A two-helix minibinder against janus-B

The target is the sex-regulated protein janus-B, with this sequence: MASLSTIKDVDIDPSGVFKYILIEATDKATRESKMIVRGYGKCPYHADILDSVKEKETKDSKFKCVGGGRINHDNDNKKILVYGYSVGYGKADHQITVDILKKDYPEYKIEFSDEGY

The starting design is a minibinder of 71 residues: SEAERRRRRREQIQQILQQLDEEDEELERQLMEARRNPASSAEEIRELRQQLRNVNRQMTEKYRELARENQ

Predicted complex (target, then binder):
Amino acid sequence: MASLSTIKDVDIDPSGVFKYILIEATDKATRESKMIVRGYGKCPYHADILDSVKEKETKDSKFKCVGGGRINHDNDNKKILVYGYSVGYGKADHQITVDILKKDYPEYKIEFSDEGY
Amino acid sequence: SEAERRRRRREQIQQILQQLDEEDEELERQLMEARRNPASSAEEIRELRQQLRNVNRQMTEKYRELARENQ
Repeated sequence: MASLSTIKDVDIDPSGVFKYILIEATDKATRESKMIVRGYGKCPYHADILDSVKEKETKDSKFKCVGGGRINHDNDNKKILVYGYSVGYGKADHQITVDILKKDYPEYKIEFSDEGY
Repeated sequence: SEAERRRRRREQIQQILQQLDEEDEELERQLMEARRNPASSAEEIRELRQQLRNVNRQMTEKYRELARENQ
């Protein structure tokens, strides 16, 4: 039985503008859950991101997409902007995403916008 | 002036980004519809994914250009 701690809170591309989703990961045995952030330029459609996560992560947890958007990861300037929405999954609560990202990127300026696509 | 040229370039980049956003949103809608329709072909879905990749690449390039104009 794998715990939620074996699942990274954040796995996003190191730079660029790409789609992301906010995921509720739930341990099947304990029913504990946490929010995780995933986004990759190789996944041009939000559902592709969830498919990739379900394929690569432990089967001891469930993964539910609770919304999507985009991330502009400006590595050179240590800035991240979280914005937009998914046509299929809706807009993520970007404040949750920003709070999670700040733990992994403590020296970055991380903001969100509720506007745009 | 140099300041005016940078302003014009920023405005042009932002206009292109708006067009790319609209294109991406429409392509994602088309892909969602195609995936739900059993009559849709694998080739159609593959082509829509490729168009989305192209749009995402162009957006990344334009955001990099915009960052340079704002430095």

All structures and binding effects described here are computed, and none has been measured.

The binder lays two helices across the target. On helix 1, D21 and D24 form salt bridges with the target's R70, D24 and E28 with its K19, and R35 with its D48 and D51. Binder L31 and M32 rest on target Y45 and V87, respectively. On helix 2, L52 and R53 cover the target's P44, while Y63 lies against its V17 and N72. This design is the first lead, and each variant is built on the current lead.

Relative to the starting design, E28->P is predicted to make a poorer binder. The glutamate pairs with target K19, lies against Y45, and hydrogen bonds to H46, Y117 and the backbone of V87. Proline can make none of these polar interactions and tends to break a helix. The variant cannot be placed reliably on the target.

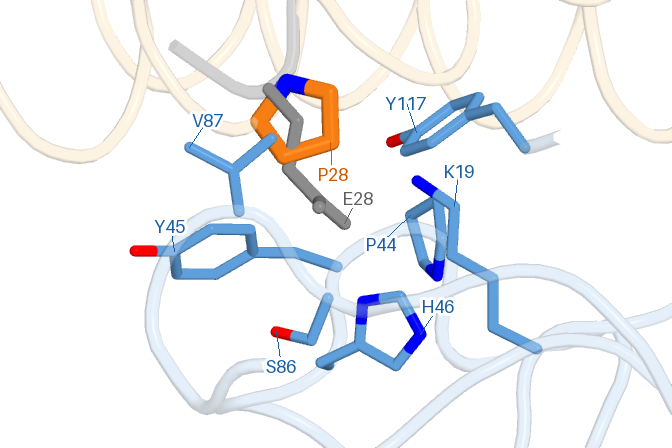
E28->P laid onto the earlier pose near target K19, Y45 and H46, with the old side chain gray, the new one orange and target residues blue. Only one of the repeated predictions is pictured each time, with dashes for its possible hydrogen bonds; the text goes by what most predictions agree on, which may be fewer bonds.

Engineered into the current lead, E28->A + M32->G + N56->Q loosens predicted binding. Alanine removes the carboxylate, glycine removes the side chain covering target V87, and glutamine lengthens a residue that only grazes the target. The pose is again uncertain, and the loss cannot be assigned to one mutation.

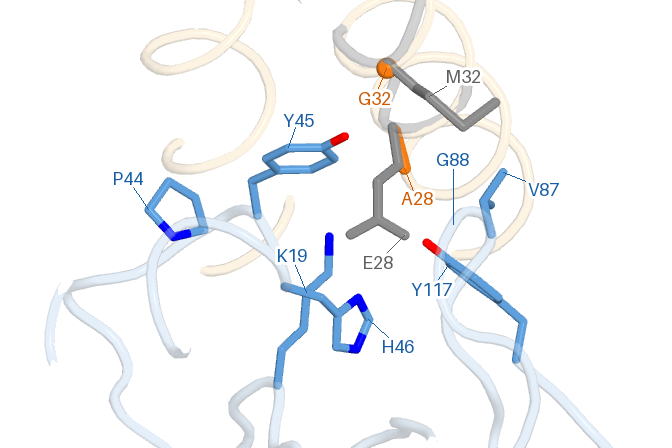
E28->A + M32->G laid onto the earlier pose near target K19, H46 and V87.

For the binder carrying E28->G, the modelled association is disfavored relative to the current lead, and no dependable pose emerges. Glycine, like proline, suits a helix poorly, but both also remove the bonds to target K19 and H46, suggesting that the glutamate anchors the binder.

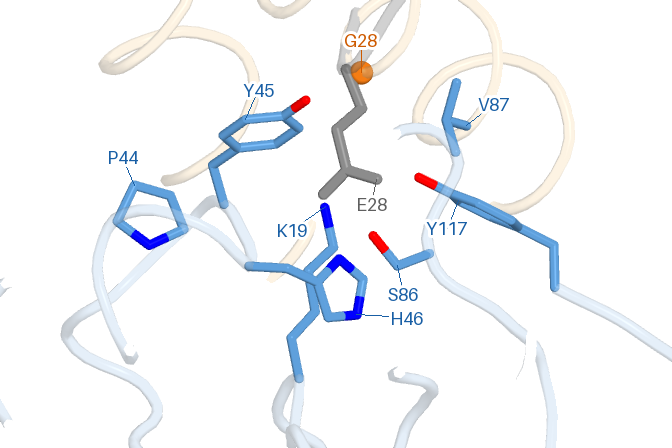
E28->G beside target K19, Y45, H46 and V87.

For the R53->L variant, the interface is predicted to bind better. Both side chains rest on target P44, but leucine offers the proline ring a nonpolar partner and removes a positive charge near target K42, which may explain the gain. Nearby, binder L52 reaches target Y45 and binder N56 hydrogen bonds to the P44 backbone, although a few polar contacts lapse elsewhere. This variant becomes the current lead.

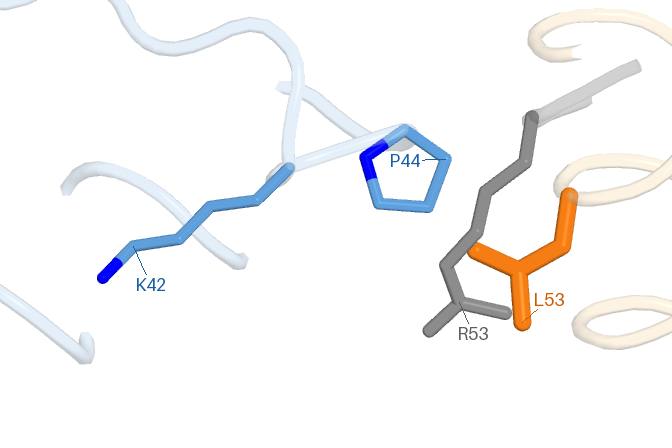
R53->L beside target K42 and P44.

Compared with that lead, L31->Y makes a much poorer binder in the prediction. This helix 1 position still touches target Y45, but binder R35 loses its contact with that ring and binder N56 its new hydrogen bond. Other contacts appear, so the size of the loss is not fully explained; the larger ring may fit poorly against Y45.

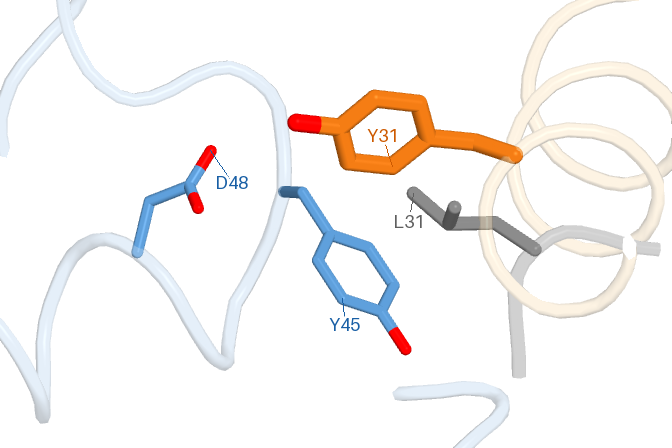
L31->Y beside target Y45 and D48.

Introduced into the current lead, E25->N weakens computed binding. The shorter, neutral side chain on helix 1 keeps the hydrogen bond to target Y85 and adds one to R70, but leaves Y117. The pose shifts, and binder D24 also loses Y117. The new bond apparently does not repay that rearrangement.

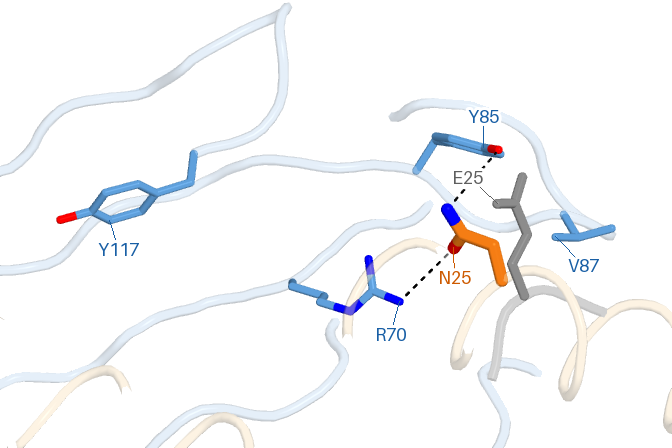
E25->N among target R70, Y85, V87 and Y117.

With N56->L, the predicted association is strongly favored over the current lead. On helix 2, asparagine touches target P44 and hydrogen bonds to its backbone. Leucine gives up that bond and nestles against both P44 and K19. A proline ring and the hydrocarbon stem of a lysine make a largely nonpolar surface, and covering it is probably worth more than the bond. The mutation joins R53->L in the current lead.

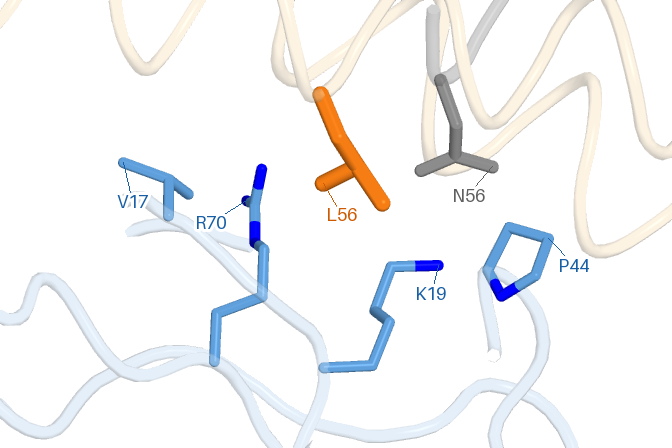
N56->L among target V17, K19, P44 and R70.

The E25->N + L52->G + Y63->F variant has an interface expected to bind better. Binder F63, lacking tyrosine's hydroxyl, keeps target V17 and N72 and adds L81, Y83 and Y117, a mostly hydrophobic site suited to a plain aromatic ring. Binder N25 hydrogen bonds to target R70 and Y85 and touches V87, while G52 largely withdraws from P44.

The phenylalanine is a plausible source of the gain, but no variant isolates it. E25->N, unfavorable alone in an earlier lead, may be helped or merely offset by its new company. All three mutations are carried forward.

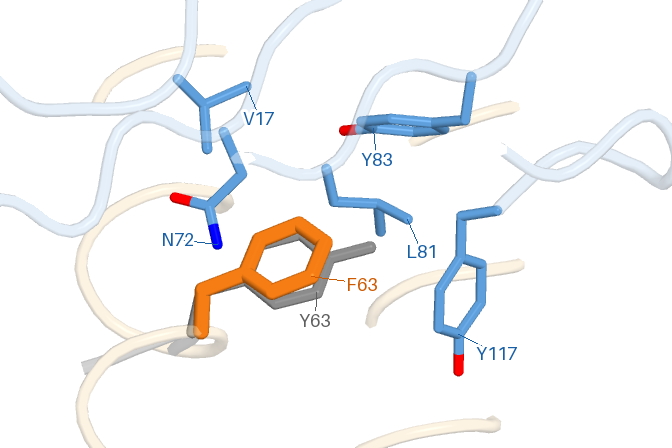
Y63->F among target V17, N72, L81, Y83 and Y117.

Relative to this new lead, L17->I + E28->A + M59->E yields a far poorer predicted binder, with no trustworthy pose. Alanine again removes the links to target K19 and H46. Glutamate puts a charge where methionine lies against target V17 and R70, and isoleucine reshapes a side chain touching target Y117. The result agrees with the earlier losses at position 28, without isolating it.

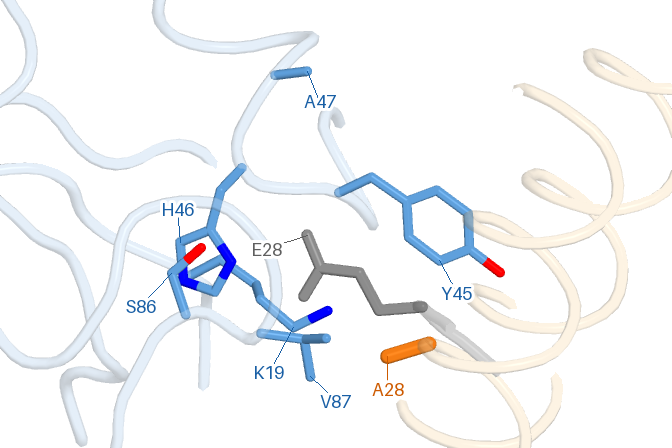
E28->A laid onto the earlier pose near target K19, Y45, H46 and V87.

On its own, L17->I preserves predicted binding. Isoleucine meets target Y117 as leucine does, so this helix 1 position seems to accept either shape. The preceding loss therefore more likely involves E28->A, M59->E or both. The lead keeps leucine.

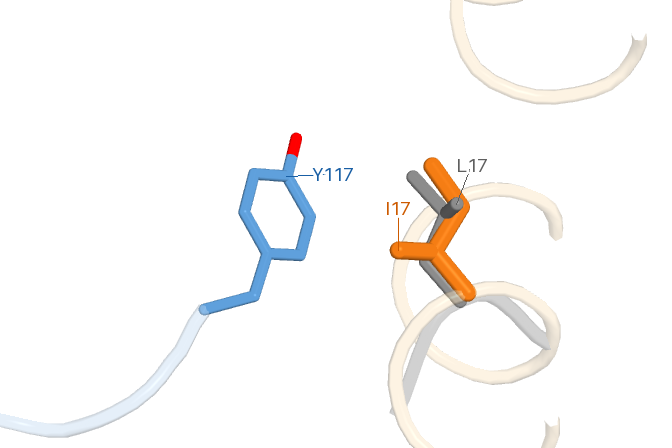
L17->I beside target Y117.

For the binder carrying Q18->R, the computed association is on par with the current lead. Glutamine only brushes target Y117, whereas arginine lies against it and the binder backbone at this position hydrogen bonds to it. These additions at the rim of the interface bring no clear benefit, and the mutation is not kept.

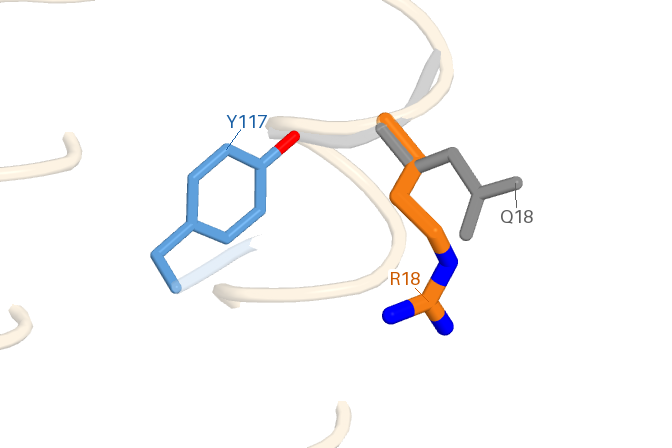
Q18->R beside target Y117.

For the L17->P variant, the modelled interface binds much worse. Proline makes no lasting contact with the target, and binder F63 also loses target Y117, although binder Q18 and N25 now reach it. Since isoleucine is tolerated here, the likely cause is a distortion of helix 1 together with the loss of nonpolar cover for Y117.

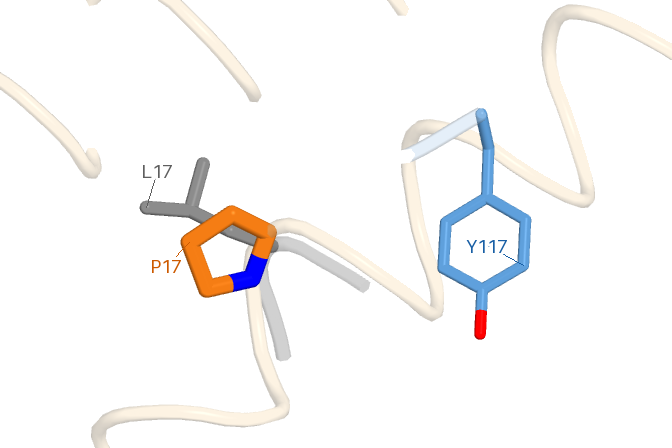
L17->P beside target Y117.

Against the current lead, L53->F + F63->L + A67->G is predicted to make a much poorer binder. Binder F53 keeps target P44 but loses K42. L63 retains target N72 and Y117 but no longer reaches V17, L81 or Y83. Glycine replaces an alanine that hardly meets the target, and may make helix 2 less stable. The underfilled site around position 63 is the most visible defect, though all three mutations may contribute.

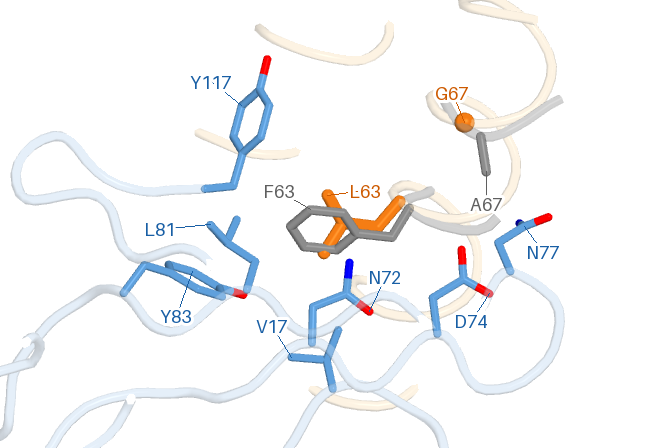
F63->L + A67->G near target V17, N72, L81, Y83 and Y117.

Built into the current lead, N25->L + R29->L + R35->H greatly loosens predicted binding. Binder L25 cannot hydrogen bond to target R70 or Y85 and contacts Y117 instead. L29 touches target V87 as the arginine does, but the shorter H35 loses the salt bridge to target D48. The loss of polar partners along helix 1 is a reasonable explanation, though the individual costs are unknown.

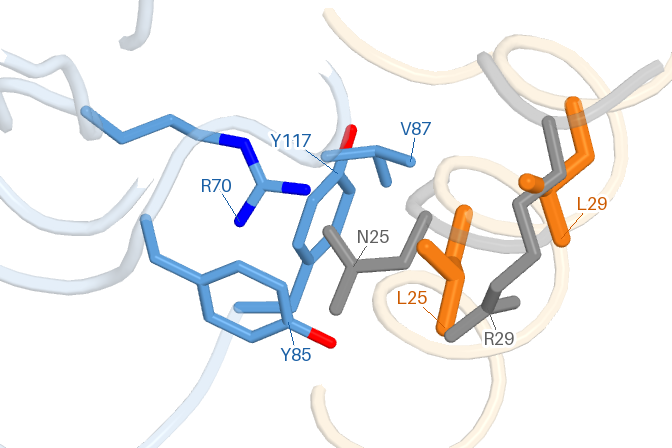
N25->L + R29->L near target R70, Y85, V87 and Y117.

With L53->Q, the association is expected to match that of the current lead. Glutamine stays on target P44 while losing K42. That a polar side chain serves as well suggests the earlier gain at this position owes more to removing arginine's charge or bulk than to leucine itself. The lead is unchanged.

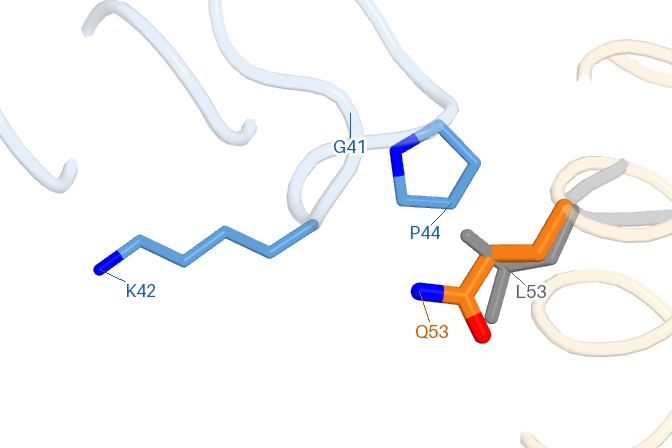
L53->Q beside target G41, K42 and P44.

For the L48->F variant, the computed interface binds no differently. This helix 2 residue hydrogen bonds to target Y45 through its own backbone, which phenylalanine does equally well. The ring adds no contact, and leucine stays.

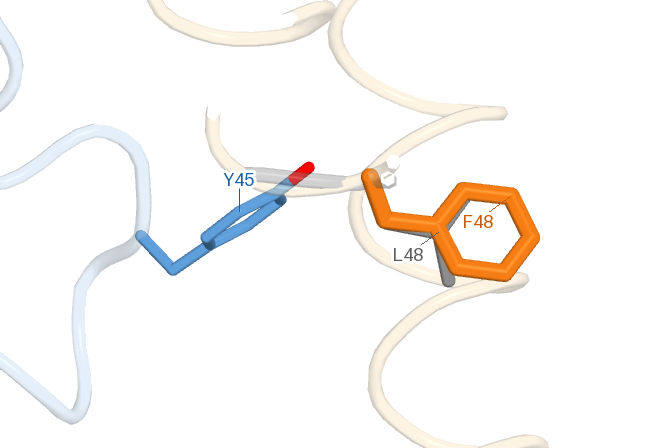
L48->F beside target Y45.

Relative to the current lead, L31->D + L48->V + R64->L gives a far poorer predicted binder. Aspartate still touches target Y45 but sets a charge against a ring that leucine had covered. Binder V48 loses the backbone bond to Y45, and binder M32 comes away from target V87. Position 64 has little contact with the target before or after. Disruption around Y45 probably accounts for the result, though the mutations are not separated.

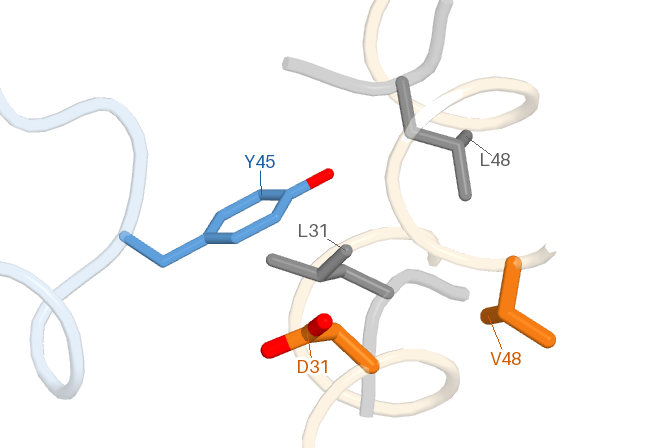
L31->D + L48->V beside target Y45.

The best design overall carries E25->N + L52->G + R53->L + N56->L + Y63->F. It is predicted to bind far better than the starting design, and its interface is modelled with confidence.

Its sequence is: SEAERRRRRREQIQQILQQLDEEDNELERQLMEARRNPASSAEEIRELRQQGLNVLRQMTEKFRELARENQ

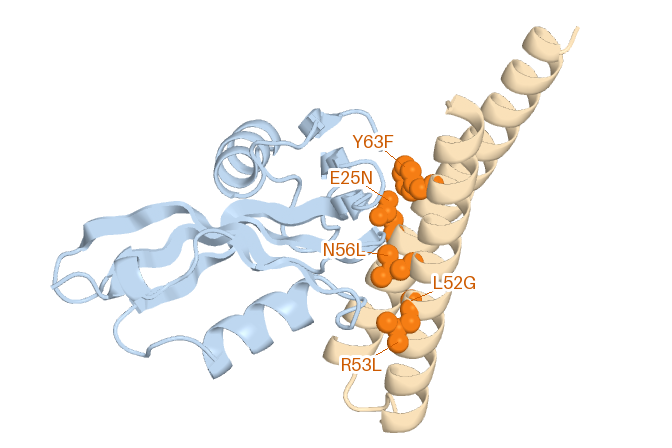
The final complex, with the target pale blue, the binder pale orange and the side chains that differ from the start as orange spheres.

On helix 1, the predictions favor glutamate at position 28, meeting target K19 and H46; every variant lacking it loses a reliable pose. Binder D21 and D24 supply further acidic partners for the target's basic patch at K19 and R70, and binder R35 pairs with target D48, although none is tested alone. The favored design has leucine at 31 against target Y45, and either leucine or isoleucine serves at 17 against target Y117. Asparagine at 25 bonds to target R70 and Y85, but is supported only in combination.

On helix 2, the predictions favor nonpolar cover for target P44, most clearly leucine at 56, with an uncharged residue such as leucine or glutamine at 53. Phenylalanine at 63 fills the site formed by target V17, L81, Y83 and Y117, though the evidence comes from combined mutations. Larger side chains at binder positions 18 and 48 offer no clear predicted gain. The predictions argue against proline in helix 1, against removing the glutamate at 28, and against tyrosine, and possibly aspartate, at 31.